# Reading replacements in a minibinder against a Tupanvirus ankyrin repeat protein

The target, an ankyrin repeat protein from Tupanvirus: MEINRINKVIIDFSEIDNIINSDKDEANRFFLDLCRYGKNIKTIKYLVDAGIDPRQNDDQAFVNACLSGDFDVISYLVNHCGANVNAQNGKGIINVIGNLSKKSIKLLLENGAILSENIINEAIKNDDMASIEAFIEHGIDPYKIALIYWKYVSRFSCFDIEIMSFLIKNNVDLNQSLSLFLKK

The starting minibinder: MNKEEFEAEAARMLSQFAAIDDLYDANDKLKEIHRFAMAHLAKNPQDEDAVNDVLLSGVSIWQAKLQ

Predicted complex (target, then binder):
Amino acid sequence: MEINRINKVIIDFSEIDNIINSDKDEANRFFLDLCRYGKNIKTIKYLVDAGIDPRQNDDQAFVNACLSGDFDVISYLVNHCGANVNAQNGKGIINVIGNLSKKSIKLLLENGAILSENIINEAIKNDDMASIEAFIEHGIDPYKIALIYWKYVSRFSCFDIEIMSFLIKNNVDLNQSLSLFLKK
Amino acid sequence: MNKEEFEAEAARMLSQFAAIDDLYDANDKLKEIHRFAMAHLAKNPQDEDAVNDVLLSGVSIWQAKLQ
Repeated sequence: MEINRINKVIIDFSEIDNIINSDKDEANRFFLDLCRYGKNIKTIKYLVDAGIDPRQNDDQAFVNACLSGDFDVISYLVNHCGANVNAQNGKGIINVIGNLSKKSIKLLLENGAILSENIINEAIKNDDMASIEAFIEHGIDPYKIALIYWKYVSRFSCFDIEIMSFLIKNNVDLNQSLSLFLKK
Repeated sequence: MNKEEFEAEAARMLSQFAAIDDLYDANDKLKEIHRFAMAHLAKNPQDEDAVNDVLLSGVSIWQAKLQ
């Protein structure tokens, strides 16, 4: 299957039917590829209606859709297909980080995505202030975000104008938070 | 470098940092101070209190620049 075939496979359901009936593994690969690129919600729905398992391989389609940042595909897989937002040890929410899709992050959190320290640090590393804002709106204390920042950046990175300015904007006293981290 | 030498050099760097008006240049100076402090701590864990004081001063000055 050619790499630009996603754009060529627009809405030719007779060709899709032929693939499904003759080579189920090719149909599965095509479905997972569509979810990764996220453009063809109609074709994705057609494949599921035709019997492709949208939950196959520990919700790989959902994990792939999170790479695309296509909210409609992510929402379809979560809300209609019942995808586990914590599949593959939370790889889905990691994949959404950096895509500037605040509503995708909010969808995952509303459906029980677990916010580990590593996930919060991933958003910090990517300067993904939209995701961090969604974490705060979901109930994460901005001071916890500051403590995670001090833990990782003070040992492995340099101080960063973006995250420090963001924390101040969210009413974090940087001196107080660093003092708490250092137990001063 | 002993503790007194570290504290003296850090004070000089913090003074320079405080005088920088351009936020990108100030951020670069703060990064320099952070690396200097961490390098000292790695070789001199007994000086942790002095290193922490430098970090707190740097962050406090940075916060004042943004307000």

The site combines helical residues of the target, including Trp150, Ile161, Met164, Ile168, Asn175, Leu178 and Leu182, with loop residues such as Arg155 through Phe159 and Asp173. The binder meets it with helices 2 and 3. Below, residues numbered up to 67 are the binder's, and higher numbers are the target's. All structures and binding effects here come from prediction, not measurement.

## 1. Positions 53 and 59

What happens with alanine in place of Asp53 and tyrosine in place of Val59?

Predicted affinity decreases sharply, and the mutant has no reliable pose. Asp53 makes no lasting target contact, whereas Val59, on helix 3, nestles among Trp150, Phe159, Leu174 and Leu178. Tyrosine may be too large for that hydrophobic pocket.

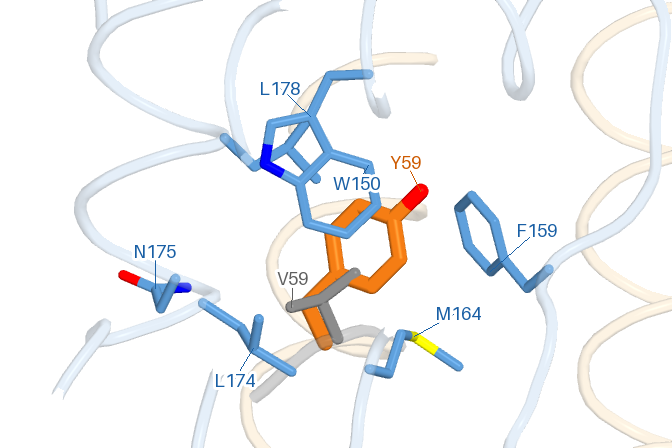
Tyrosine in place of Val59, overlaid on the earlier pose near Trp150, Phe159 and Leu178, with the old side chain gray, the new one orange and target residues blue. Throughout, dashed lines are the polar contacts of just the one model drawn; the discussion ignores those that don't recur across predictions.

## 2. Positions 23 and 59

How does alanine in place of Leu23 fare together with tyrosine in place of Val59?

This mutant also ranks far lower. Leu23 only grazes Ile161 in the starting design. Losing a dependable pose again points to the shared tyrosine, although it is never tested alone.

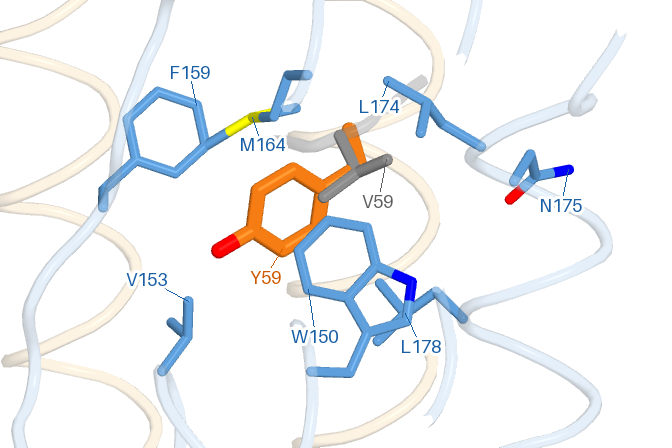
Tyrosine in place of Val59, with the target's Trp150, Phe159, Leu174 and Leu178.

## 3. Positions 27 and 49

What follows from valine in place of Asn27 and glutamate in place of Asp49?

The predicted effect is negative, and the binder's placement becomes uncertain. Asn27, on helix 2, rests against Ile161, while Asp49 has no stable contact. Valine cannot hydrogen-bond through its side chain and favors helices only weakly, but the contacts do not establish a cause.

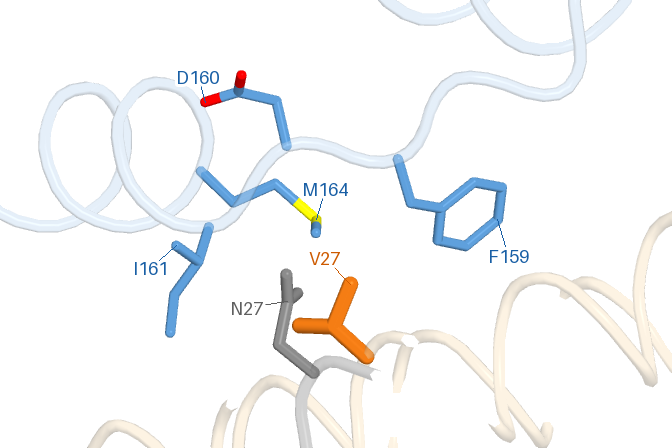
Valine in place of Asn27, near the target's Phe159, Asp160 and Ile161.

## 4. Positions 35 and 63

What about phenylalanine in place of Arg35 and leucine in place of Gln63?

The mutant ranks much lower, with no trustworthy pose. Arg35 lies against Cys158, and Gln63 hydrogen-bonds to Asp173 and the backbone of Leu174. Leucine's side chain cannot form such bonds, a plausible cost, though removing the arginine may matter too.

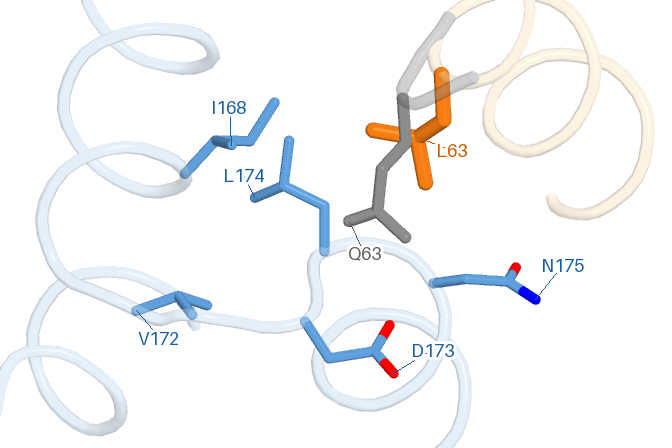
Leucine in place of Gln63, beside the target's Asp173, Leu174 and Asn175.

## 5. Positions 52 and 66

How does the design respond to leucine in place of Asn52 and tyrosine in place of Leu66?

Predicted affinity decreases, and no clear pose emerges. These positions lie toward opposite ends of helix 3, with Asn52 against Leu182 and Leu66 against Ser165 and Ile168. A rigid ring may fit that surface less well than leucine, but either replacement could be responsible.

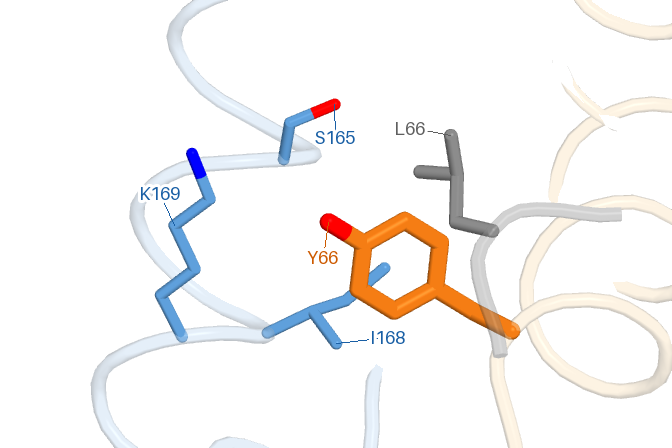
Tyrosine in place of Leu66, with the target's Ser165, Ile168 and Lys169.

## 6. Positions 24 and 30

What is the effect of aspartate in place of Tyr24 and serine in place of Leu30?

The predicted effect is positive, making this the best design so far. Tyr24 only brushes Ile161 and Leu30 leans on Phe159, while neither new residue keeps a steady contact. Elsewhere, His34 gains contact with Cys158, Leu55 reaches Phe159, and Ser60 hydrogen-bonds to Asn175. Less bulk on helix 2 may let the binder settle differently.

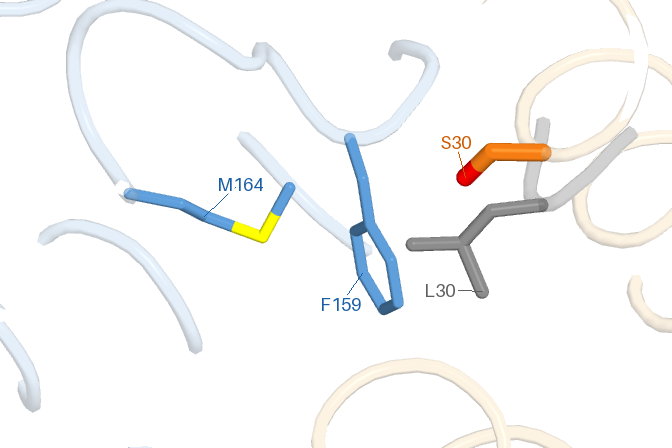
Serine in place of Leu30, near the target's Phe159 and Met164.

## 7. Positions 34 and 56

What comes of asparagine in place of His34 and tyrosine in place of Leu56?

Predicted affinity decreases steeply, and the pose is no longer reliable. His34 now hydrogen-bonds to the Ser157 backbone and touches Cys158 and Phe159. Leu56 covers Leu178, Ser179 and Leu182. Asparagine may fall short of the loop, and tyrosine may fit poorly against the target helix.

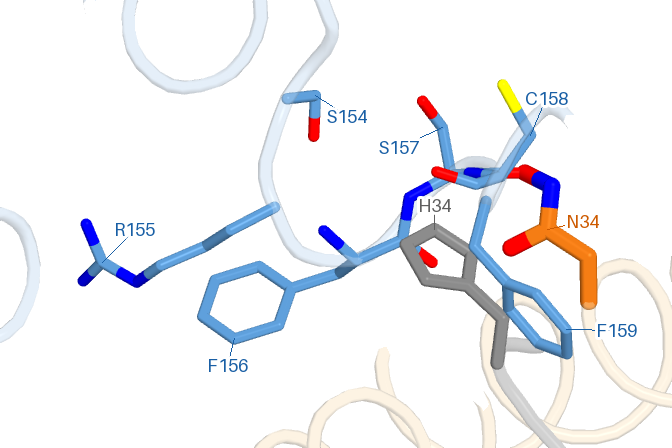
Asparagine in place of His34, along the target loop containing Ser157, Cys158 and Phe159.

## 8. Positions 55 and 66

Where does a mutant rank with methionine in place of Leu55 and valine in place of Leu66?

It ranks lower. Methionine preserves the contact with Phe159. Leu66 spans Ile161, Met164, Ser165 and Ile168, but the shorter valine retains only Ile168, which Gln67 now also meets. Together with the earlier tyrosine, this suggests that leucine's shape suits position 66.

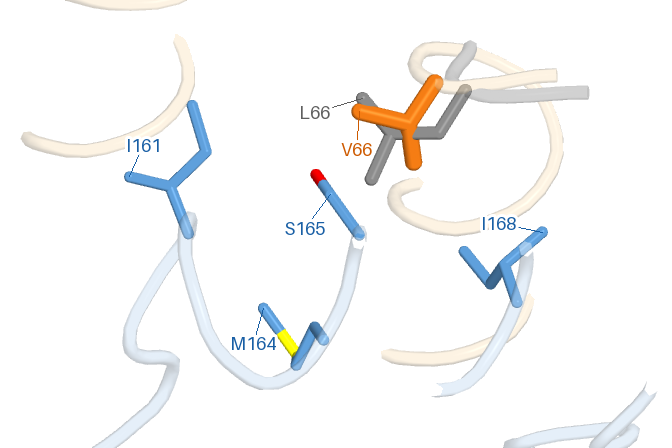
Valine in place of Leu66, with the target's Ile161, Met164, Ser165 and Ile168.

## 9. Positions 58 and 63

What results from alanine in place of Gly58 and glutamate in place of Gln63?

Predicted affinity increases, and both replacements are carried forward. Alanine, which favors helices, adds a methyl group against Phe159, while Leu55 loses that contact. Glutamate keeps the hydrogen bond to the Leu174 backbone, but gives up the one to Asp173 and brings like charges together. The gain may come despite that repulsion, and neither replacement can be credited alone.

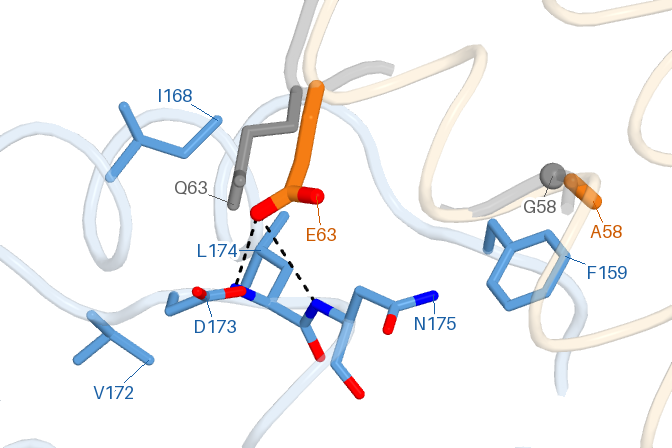
Glutamate in place of Gln63 and alanine in place of Gly58, with the target's Phe159, Asp173 and Leu174.

## 10. Positions 31 and 67

What do arginine in place of Lys31 and histidine in place of Gln67 do?

The predicted effect is roughly neutral, and neither is kept. Arginine, long and positive like lysine, lies against Cys158 just as lysine does. At the binder's tail, histidine turns a glancing contact with Ile168 into a fuller one, with no evident benefit.

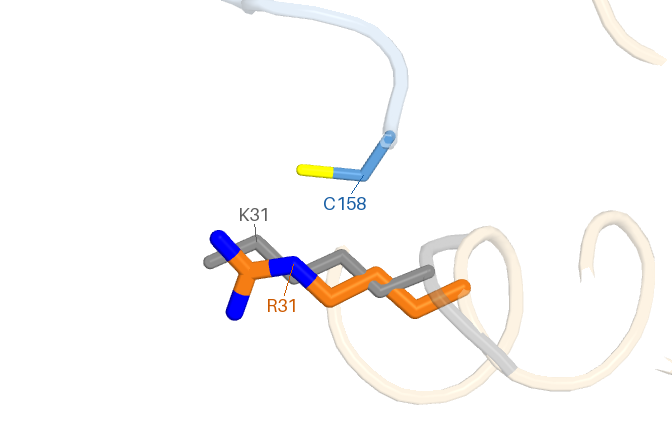
Arginine in place of Lys31, beside the target's Cys158.

## 11. Positions 55 and 59

How do valine in place of Leu55 and isoleucine in place of Val59 compare with the best design so far?

The predicted effect is strongly negative, leaving no credible pose. Leu55 now only skims Phe159 and Leu178, whereas Val59 is enclosed by Trp150, Phe159, Leu174, Asn175 and Leu178. As with tyrosine, the pocket may lack room, even for a single added carbon, although valine at 55 could contribute.

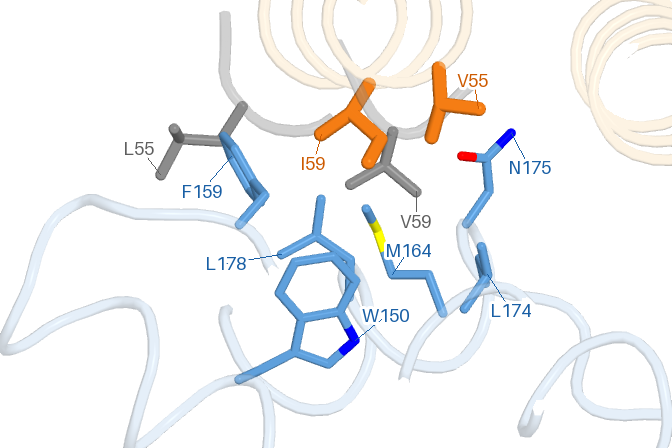
Isoleucine in place of Val59 and valine in place of Leu55, with the target's Trp150, Phe159 and Leu178.

## 12. Positions 56 and 67

What happens with alanine in place of Leu56 and methionine in place of Gln67?

The mutant ranks lower. Leu56 presses against Asn175, Leu178, Ser179 and Leu182, and its backbone hydrogen-bonds to Asn175. Alanine makes only faint contact with Asn175 and Leu178. Methionine grazes Ile168 much as glutamine does, so lost packing at 56 is the likelier cause.

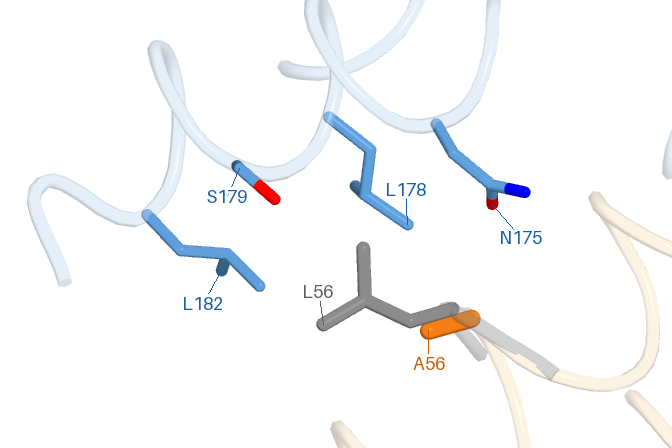
Alanine in place of Leu56, facing the target's Asn175, Leu178, Ser179 and Leu182.

## 13. Positions 30 and 35

What follows from lysine in place of Ser30 and valine in place of Arg35?

Predicted affinity decreases greatly, and the binder cannot be placed with confidence. Ser30 sits at the fringe of Phe159, and Arg35 lies against Cys158. Lysine restores bulk where a small residue may fit better, while valine lacks arginine's reach and polarity. Either could explain the loss.

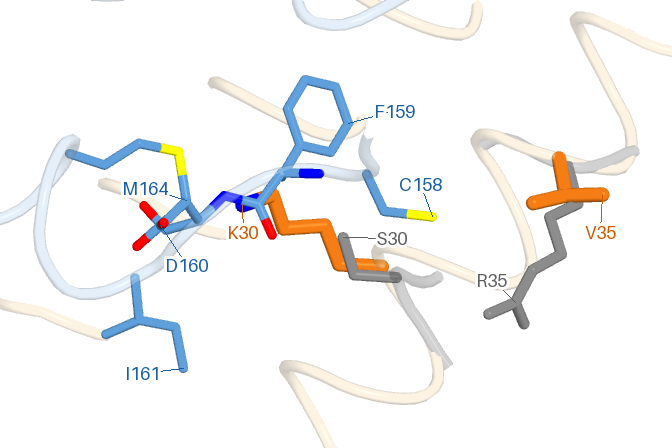
Valine in place of Arg35 and lysine in place of Ser30, overlaid on the earlier pose near Cys158 and Phe159.

## 14. Positions 31 and 62

How does the design fare with glycine in place of Lys31 and methionine in place of Trp62?

It ranks higher and becomes the best design so far. Lysine's packing on Cys158 gives way to light contact with Phe156, Ser157 and Cys158. Methionine retains tryptophan's contacts with Phe159 and Met164 but not Ile161. Meanwhile, Asn27 gains contact with Cys158 and Phe159, hydrogen-bonding to the latter's backbone. The smaller pair may let helix 2 approach the loop more closely.

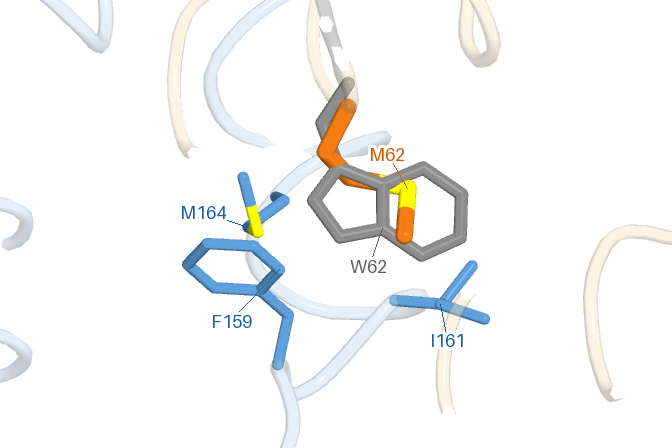
Methionine in place of Trp62, with the target's Phe159, Ile161 and Met164.

## 15. Positions 35 and 56

What is the effect of leucine in place of Arg35 and glutamine in place of Leu56?

The predicted effect is large and negative. Arg35 now lies against Phe156 and hydrogen-bonds to its backbone, whereas leucine makes no lasting contact. Glutamine keeps Leu178 and hydrogen-bonds to Ser179, but loses Asn175 and Leu182. His34 also leaves Phe159, and Met38 leaves Arg155 and Phe156. The new bond apparently cannot offset a looser hold on both loop and helix.

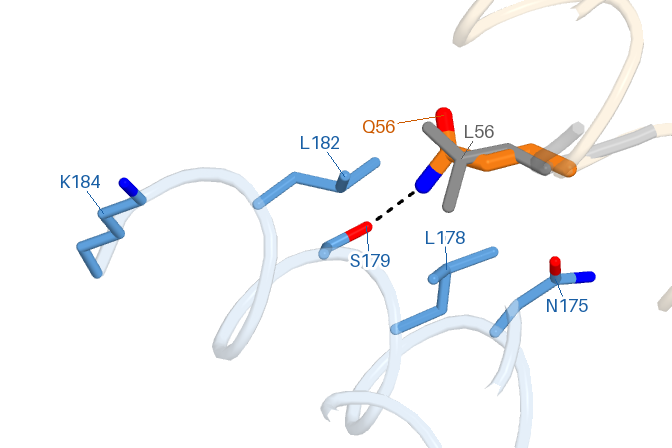
Glutamine in place of Leu56, near the target's Leu178, Ser179 and Leu182.

## What the target wants from a binder

The best design overall is the mutant from trial 14: MNKEEFEAEAARMLSQFAAIDDLDDANDKSGEIHRFAMAHLAKNPQDEDAVNDVLLSAVSIMEAKLQ

It carries Asp24, Ser30, Gly31, Ala58, Met62 and Glu63, ranks far higher than the start, and has a confidently predicted interface.

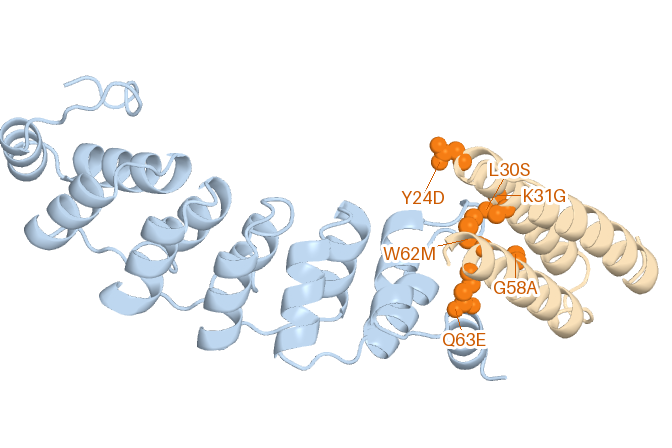
The final complex, with the target pale blue, the binder pale orange and side chains that differ from the start as orange spheres.

On helix 3, the predictions favor closely fitted hydrophobic side chains: Val59 in the pocket by Trp150, Leu56 across Leu178 and Leu182, and Leu66 against Met164 and Ile168. Ala58 and Met62 meet Phe159, while polar Ser60 and Glu63 hydrogen-bond to Asn175 and the backbone around it.

On helix 2, they favor Asn27, His34 and Arg35, which hydrogen-bond to the target loop's backbone, with small residues at 30 and 31 and Met38 against Arg155 and Phe156.

Because replacements come in pairs, individual preferences remain inferences. The predictions argue against enlarging Val59, exchanging Leu56 or Leu66 for shorter or aromatic residues, making 56 polar, and putting hydrophobic side chains at 35 or 63.